User: Which surface of the target, a four helix bundle protein from Bacteroidota, does this 78-residue minibinder cover?

Target: MYTYNFEKLEIWQLSKNLTVMIYNTTKDFPDSEKFGITNQLRRAAVSIPTNIAEGVNKTSEKERSRYLQIAYGSSMEVISLLLISNELNYIYSEDLEKCRIIINEISNKINAYNRKLNTHSKS

Starting binder: GRRRRSRRRRRRNERLEEEIAALYGQVLGEEFPAAVREFAQAQQDGDPEGAQEAFARIERLVERLKTLVELRQALARS

This is the structural model for those sequences.
Amino acid sequence: MYTYNFEKLEIWQLSKNLTVMIYNTTKDFPDSEKFGITNQLRRAAVSIPTNIAEGVNKTSEKERSRYLQIAYGSSMEVISLLLISNELNYIYSEDLEKCRIIINEISNKINAYNRKLNTHSKS
Amino acid sequence: GRRRRSRRRRRRNERLEEEIAALYGQVLGEEFPAAVREFAQAQQDGDPEGAQEAFARIERLVERLKTLVELRQALARS
């Protein structure tokens, strides 16, 4: 049985878990948000593991970094929409904090990777 | 009389709901993601002024979304 390389990456596993949490959390959002915040949260959440997986398959480090930057932007979109959702009383602070911890870890790992690439390519 | 006033009020409310929905979709689906991408890019570039400007835009867009949600809810109750 084949296991794709991205499945072994901690950052991909974190982003997959976050995506599942977002789908579960948004089930309770009002129906008026079905094509609004619910849709945007789910789209942004799925974008994170998708772009991580796509980037790891690139042979060019510049292309890999580009996909990771997209994943980083999507992770910022997710936390921003969760903060809005909390202010609108769609999500409890406890659930928001669980997602924030995972998002912080994902974004920190992407930033550390991108800093290493910039330093390495210049040297 | 009353029927004509009721139909006129209903048509006005429908136009307002359509306008609110259009603005909500534009802010949430286009302006807000774009501002978040600008913030993310500024962070990647080590550009604190750009990050601050993008963050201020995000804050203004959040307030607009909250206002639009409140207006949408108010019209739904009327």

Model: A mostly helical face, with nonpolar I37, Y72, M76, L81, I84 and L88 among polar residues such as E33, Q69, S80 and E87. Every structure and outcome here is computed, not measured.

User: What happens when a step combines Q43->P in binder helix 1 with V62->T and R72->E in helix 2?

Model: The predicted effect is negative. Position 43 loses its faint contact with target Y72, while T62 still meets target I84. E72 gives up arginine's hydrogen bond to target S32 and salt bridge to E33. Charge reversal or a helix-disrupting proline could be responsible. The start remains the current lead.

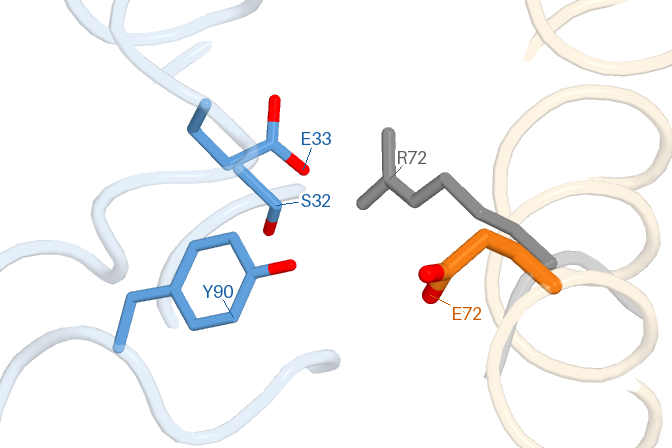
R72->E near target S32 and E33, with the old side chain gray, the new one orange and target residues blue. Dashes in these pictures mark polar contacts in a single prediction; the text goes by what most predictions agree on, which may be fewer bonds.

User: And Y24->F, in helix 1?

Model: Computed binding goes down sharply, and no reliable pose emerges. Tyrosine rests against target E33 and hydrogen-bonds to it. Phenylalanine lacks only the hydroxyl, suggesting that this bond matters.

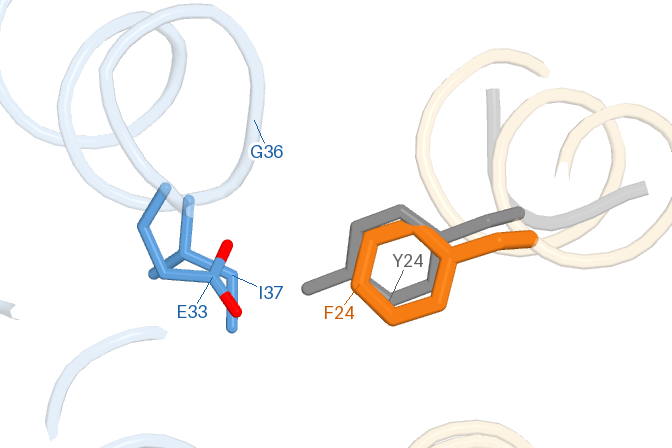
Y24->F beside target E33, G36 and I37.

User: What about A40->L, further along that helix?

Model: It is predicted to be very damaging, leaving the binder's placement uncertain. Alanine sits against target Y72, where leucine probably lacks room.

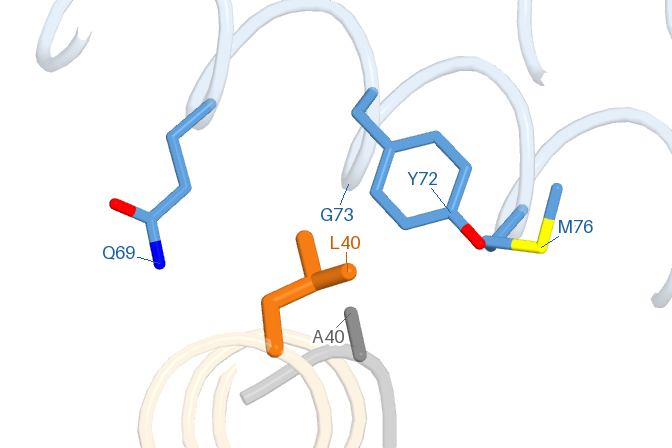
A40->L with target Q69, Y72, G73 and M76.

User: How does V36->H fare, one turn back?

Model: It is expected to be a much stronger binder and becomes the current lead. Histidine keeps valine's contacts with target M76 and E77 and adds a hydrogen bond to S80, apparently suiting this partly polar patch. Binder F32 also reaches target E77, and binder Q44 bonds to target S65.

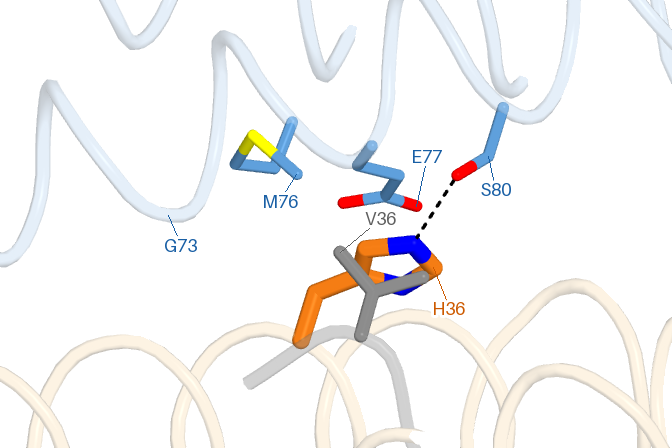
V36->H with target G73, M76, E77 and S80.

User: Then H36->N?

Model: That is predicted to bind far worse. Asparagine keeps target E77 and the S80 bond but loses M76, so hydrogen bonding alone seems insufficient. Elsewhere, binder R72 loses its bond to the target S32 backbone, and binder E63 approaches the like-charged target E87.

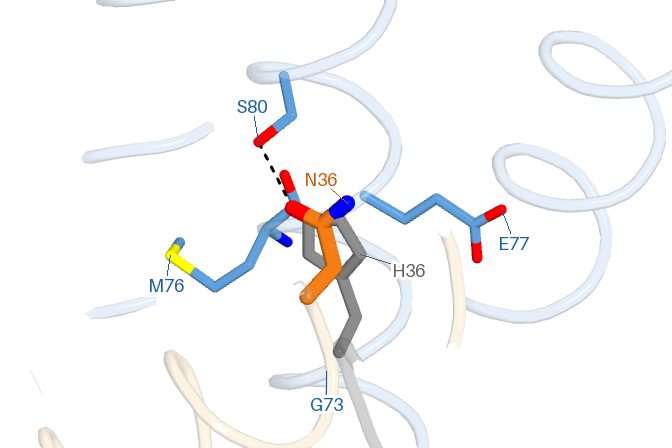
H36->N with target G73, M76, E77 and S80.

User: What does I58->L do in helix 2?

Model: Computed binding falls steeply. Isoleucine only grazes target S80, leucine makes no lasting contact, and binder Q44 loses its bond to target S65. These differences hardly explain so large a drop.

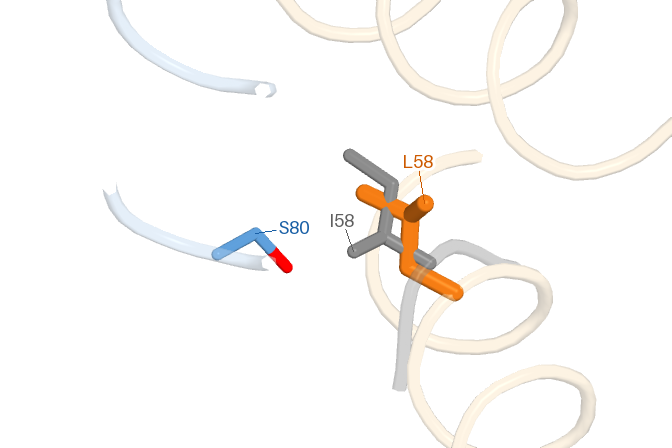
I58->L near target S80.

User: And E70->R, on the same helix?

Model: The change is predicted to be tolerated, with no clear gain, and is not kept. Neither side chain consistently touches the target, which may be why charge matters little here.

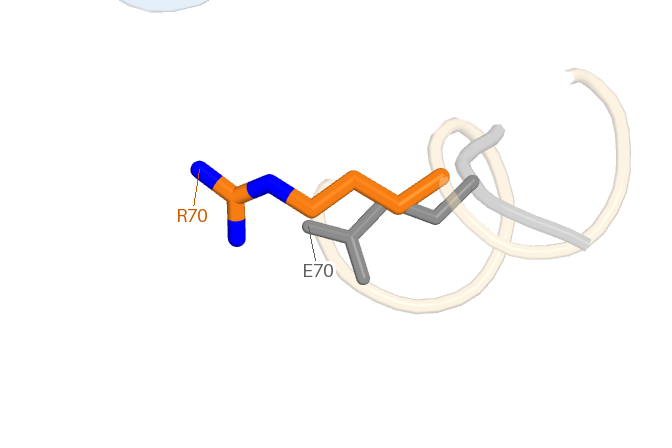
E70->R, with no target residue close enough to draw.

User: What about Y24->M?

Model: Expect a weaker binder. Methionine loses the hydrogen bond to target E33 and only brushes it, although binder L65 gains target I37 and I84, and binder H36 settles against target S80. The missing bond again seems costly, but why methionine suffers less than phenylalanine is unclear.

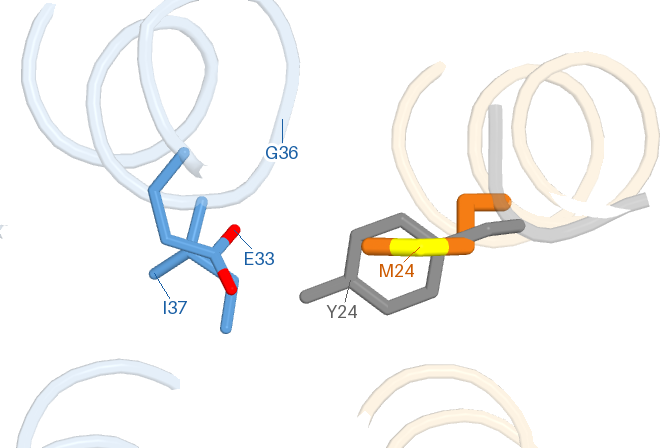
Y24->M beside target E33, G36 and I37.

User: How does L28->E do, in helix 1?

Model: The predicted effect is strongly negative, with no dependable pose. Leucine nestles against target G36, I37 and Q40, and burying a charge there is probably expensive.

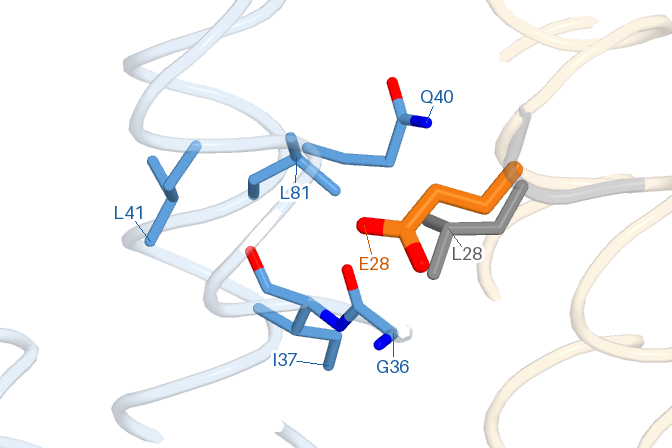
L28->E overlaid on the lead's pose, near target G36, I37 and Q40.

User: And R37->T, also in helix 1?

Model: Computed binding is essentially unchanged, so the lead stays. Arginine's marginal contact with target Q69 disappears and seems dispensable. Small gains elsewhere, including binder Q43 against target Y72, bring no net benefit.

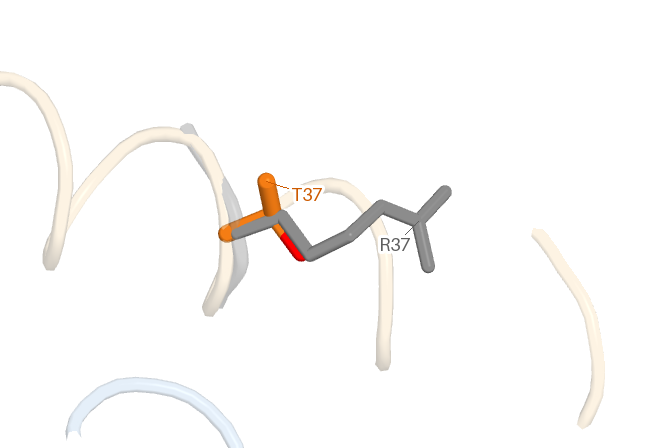
R37->T, with no target residue near enough to show.

User: What about L28->N?

Model: It is predicted to bind much worse, again without a trustworthy pose. Asparagine is uncharged, so the patch at target G36, I37 and Q40 appears to need leucine's nonpolar bulk.

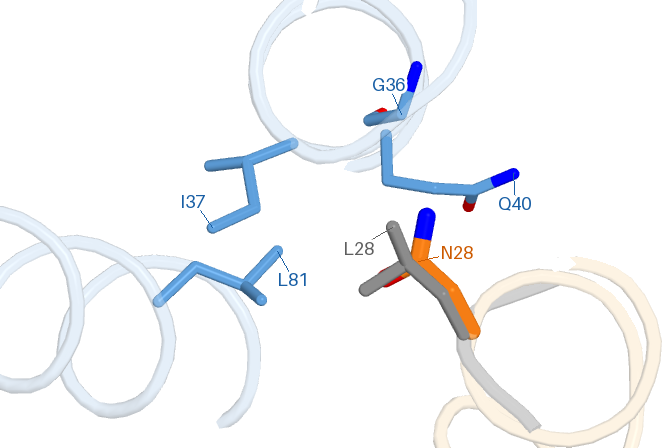
L28->N overlaid on the lead's pose, near target G36, I37 and Q40.

User: How does K66->R fare in helix 2?

Model: Computed binding goes down. Both side chains form a salt bridge with target E87, so the contacts leave this unexplained.

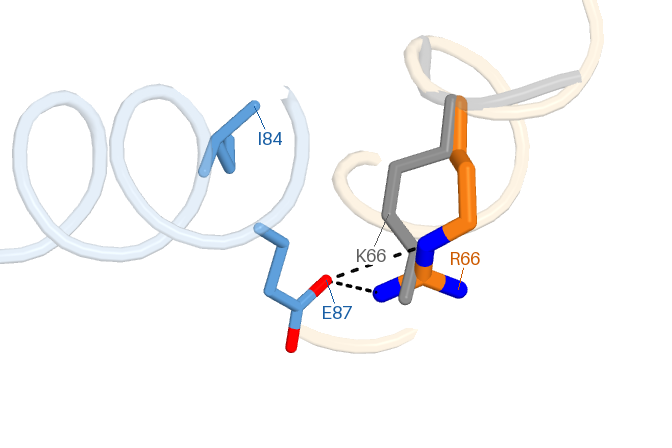
K66->R beside target I84 and E87.

User: And Q41->R, in helix 1?

Model: This is predicted to be advantageous, and it joins H36 in the current lead. Glutamine and arginine both lie against target Q69, with no new contact to account for the gain.

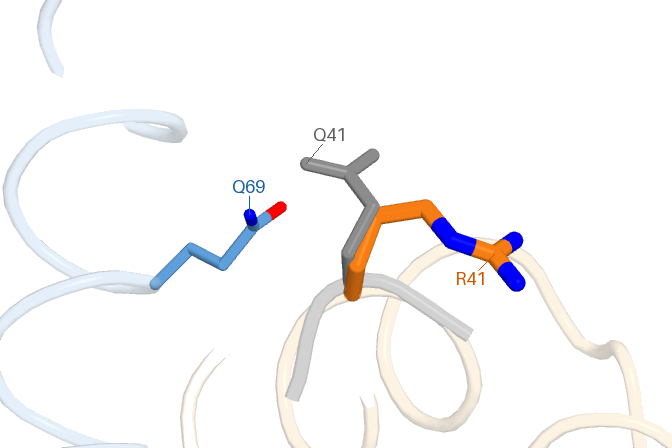
Q41->R beside target Q69.

User: What does H36->F do?

Model: The design is expected to be a weaker binder. Phenylalanine touches target M76, E77 and S80 but cannot hydrogen-bond to S80. Binder F32 loses target I84, binder F39 loses target M76, and binder R72 loses a bond to target S32. Histidine's advantage plausibly comes from offering both a ring and a polar bond.

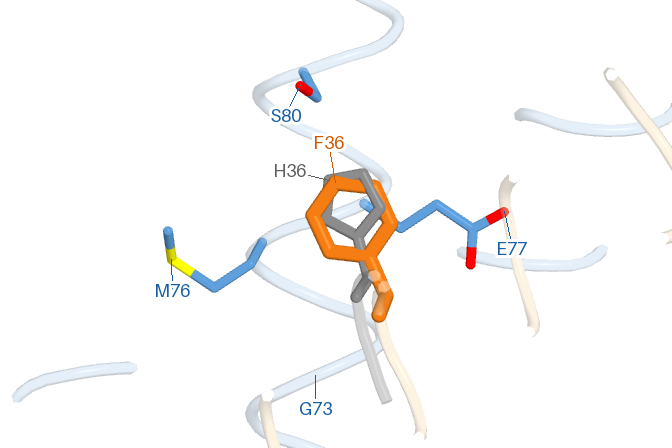
H36->F with target G73, M76, E77 and S80.

User: What about V62->S, in helix 2?

Model: The predicted effect is neutral, and the step is not kept. Serine touches target I84 as valine does, so a nonpolar side chain seems optional here. Binder H36 and K66 add contact with target S80 and E87, respectively.

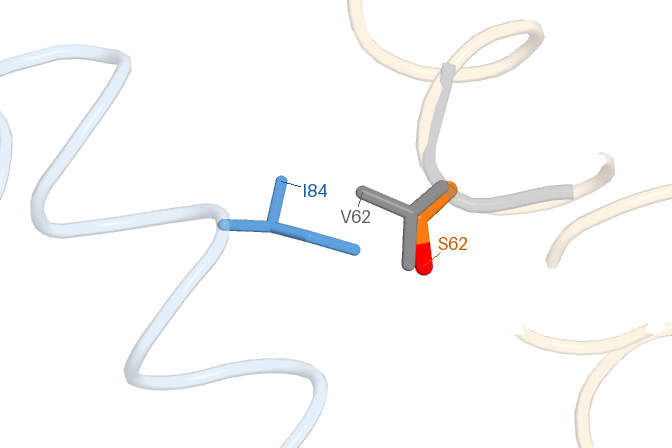
V62->S beside target I84.

User: And L28->H, A40->L and R41->L together?

Model: Computed binding drops heavily, and no convincing pose remains. In the lead, these positions meet the target's I37 patch, Q69 with Y72, and Q69, respectively. A40->L was very damaging alone in an earlier prediction and may suffice, but the changes cannot be separated here.

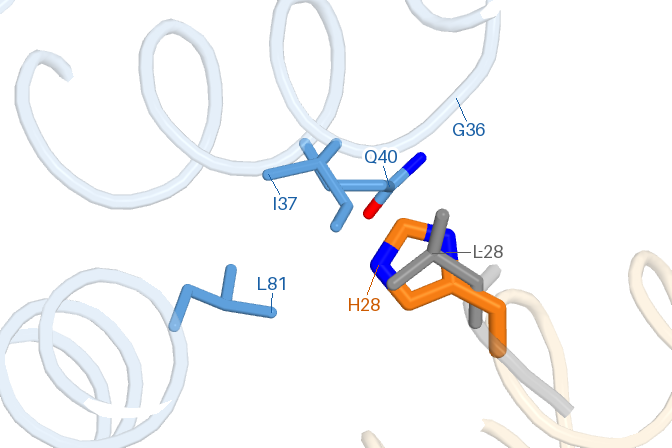
L28->H overlaid on the lead's pose, near target G36, I37 and Q40.

User: How about A40->I alone?

Model: It is predicted to bind far worse. Isoleucine meets target G73 instead of Q69 and Y72. Binder F39, R41 and Q44 lose their links to target Y72, Q69 and S65, respectively, as though the extra bulk pushes the helix away.

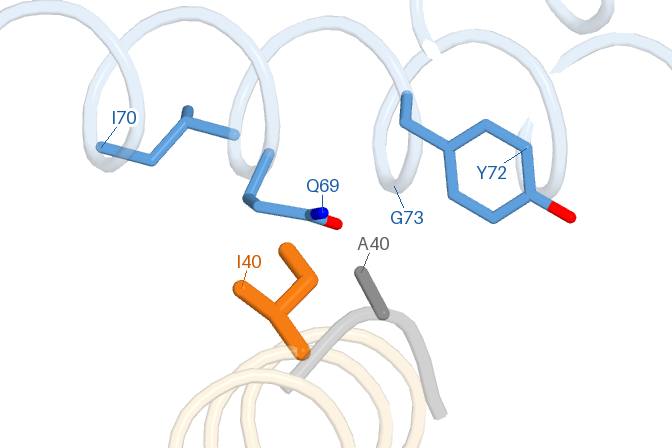
A40->I with target Q69, I70, Y72 and G73.

User: What happens with R37->Q, Q44->F and V62->S together?

Model: Computed binding goes up, and all are carried into the current lead. Unlike the arginine, Q37 touches target I70 and hydrogen-bonds to its backbone. F44 gives up the bond to target S65, keeps Q69 and spreads its ring across L68, Y72 and N114. S62 still meets target I84. Since V62->S alone is neutral, Q37 or F44 probably contributes, but neither is isolated.

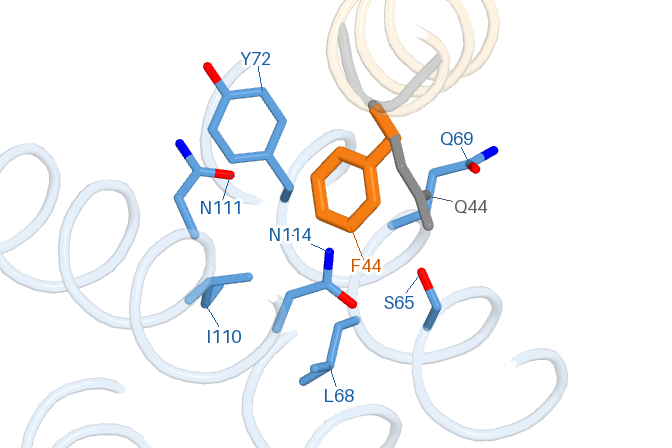
Q44->F among target S65, L68, Q69, Y72 and N114.

User: Which design comes out best overall?

Model: The one carrying V36->H, R37->Q, Q41->R, Q44->F and V62->S. It is predicted to bind far better than the start, with a confidently modelled interface.

Final binder: GRRRRSRRRRRRNERLEEEIAALYGQVLGEEFPAAHQEFARAQFDGDPEGAQEAFARIERLSERLKTLVELRQALARS

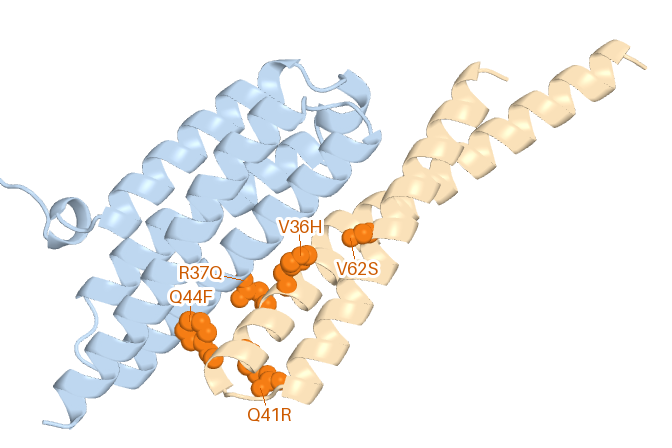
The final complex, with the target pale blue, the binder pale orange and changed side chains as orange spheres.

User: So what does this target want from a binder?

Model: The predictions favor tyrosine at binder position 24 to bond with target E33, leucine at 28 against target I37, and histidine at 36 to cover target M76 while bonding to S80. Alanine fits best of those tried at 40, beside target Y72. Arginine is preferred at 41, isoleucine at 58 and lysine at 66, for unclear reasons. Q37 and F44 are supported only as part of a combination.

Binder F32 against target L81 and I84, V69 against target L88, and R72 at target S32 and E33 also carry the modelled interface, though none is varied alone. Positions 62 and 70 accept the substitutions tried singly.

The predictions argue against losing the hydroxyl at 24, placing polar or charged side chains at 28, adding bulk at 40, or settling for only a ring or only a hydrogen bond at 36.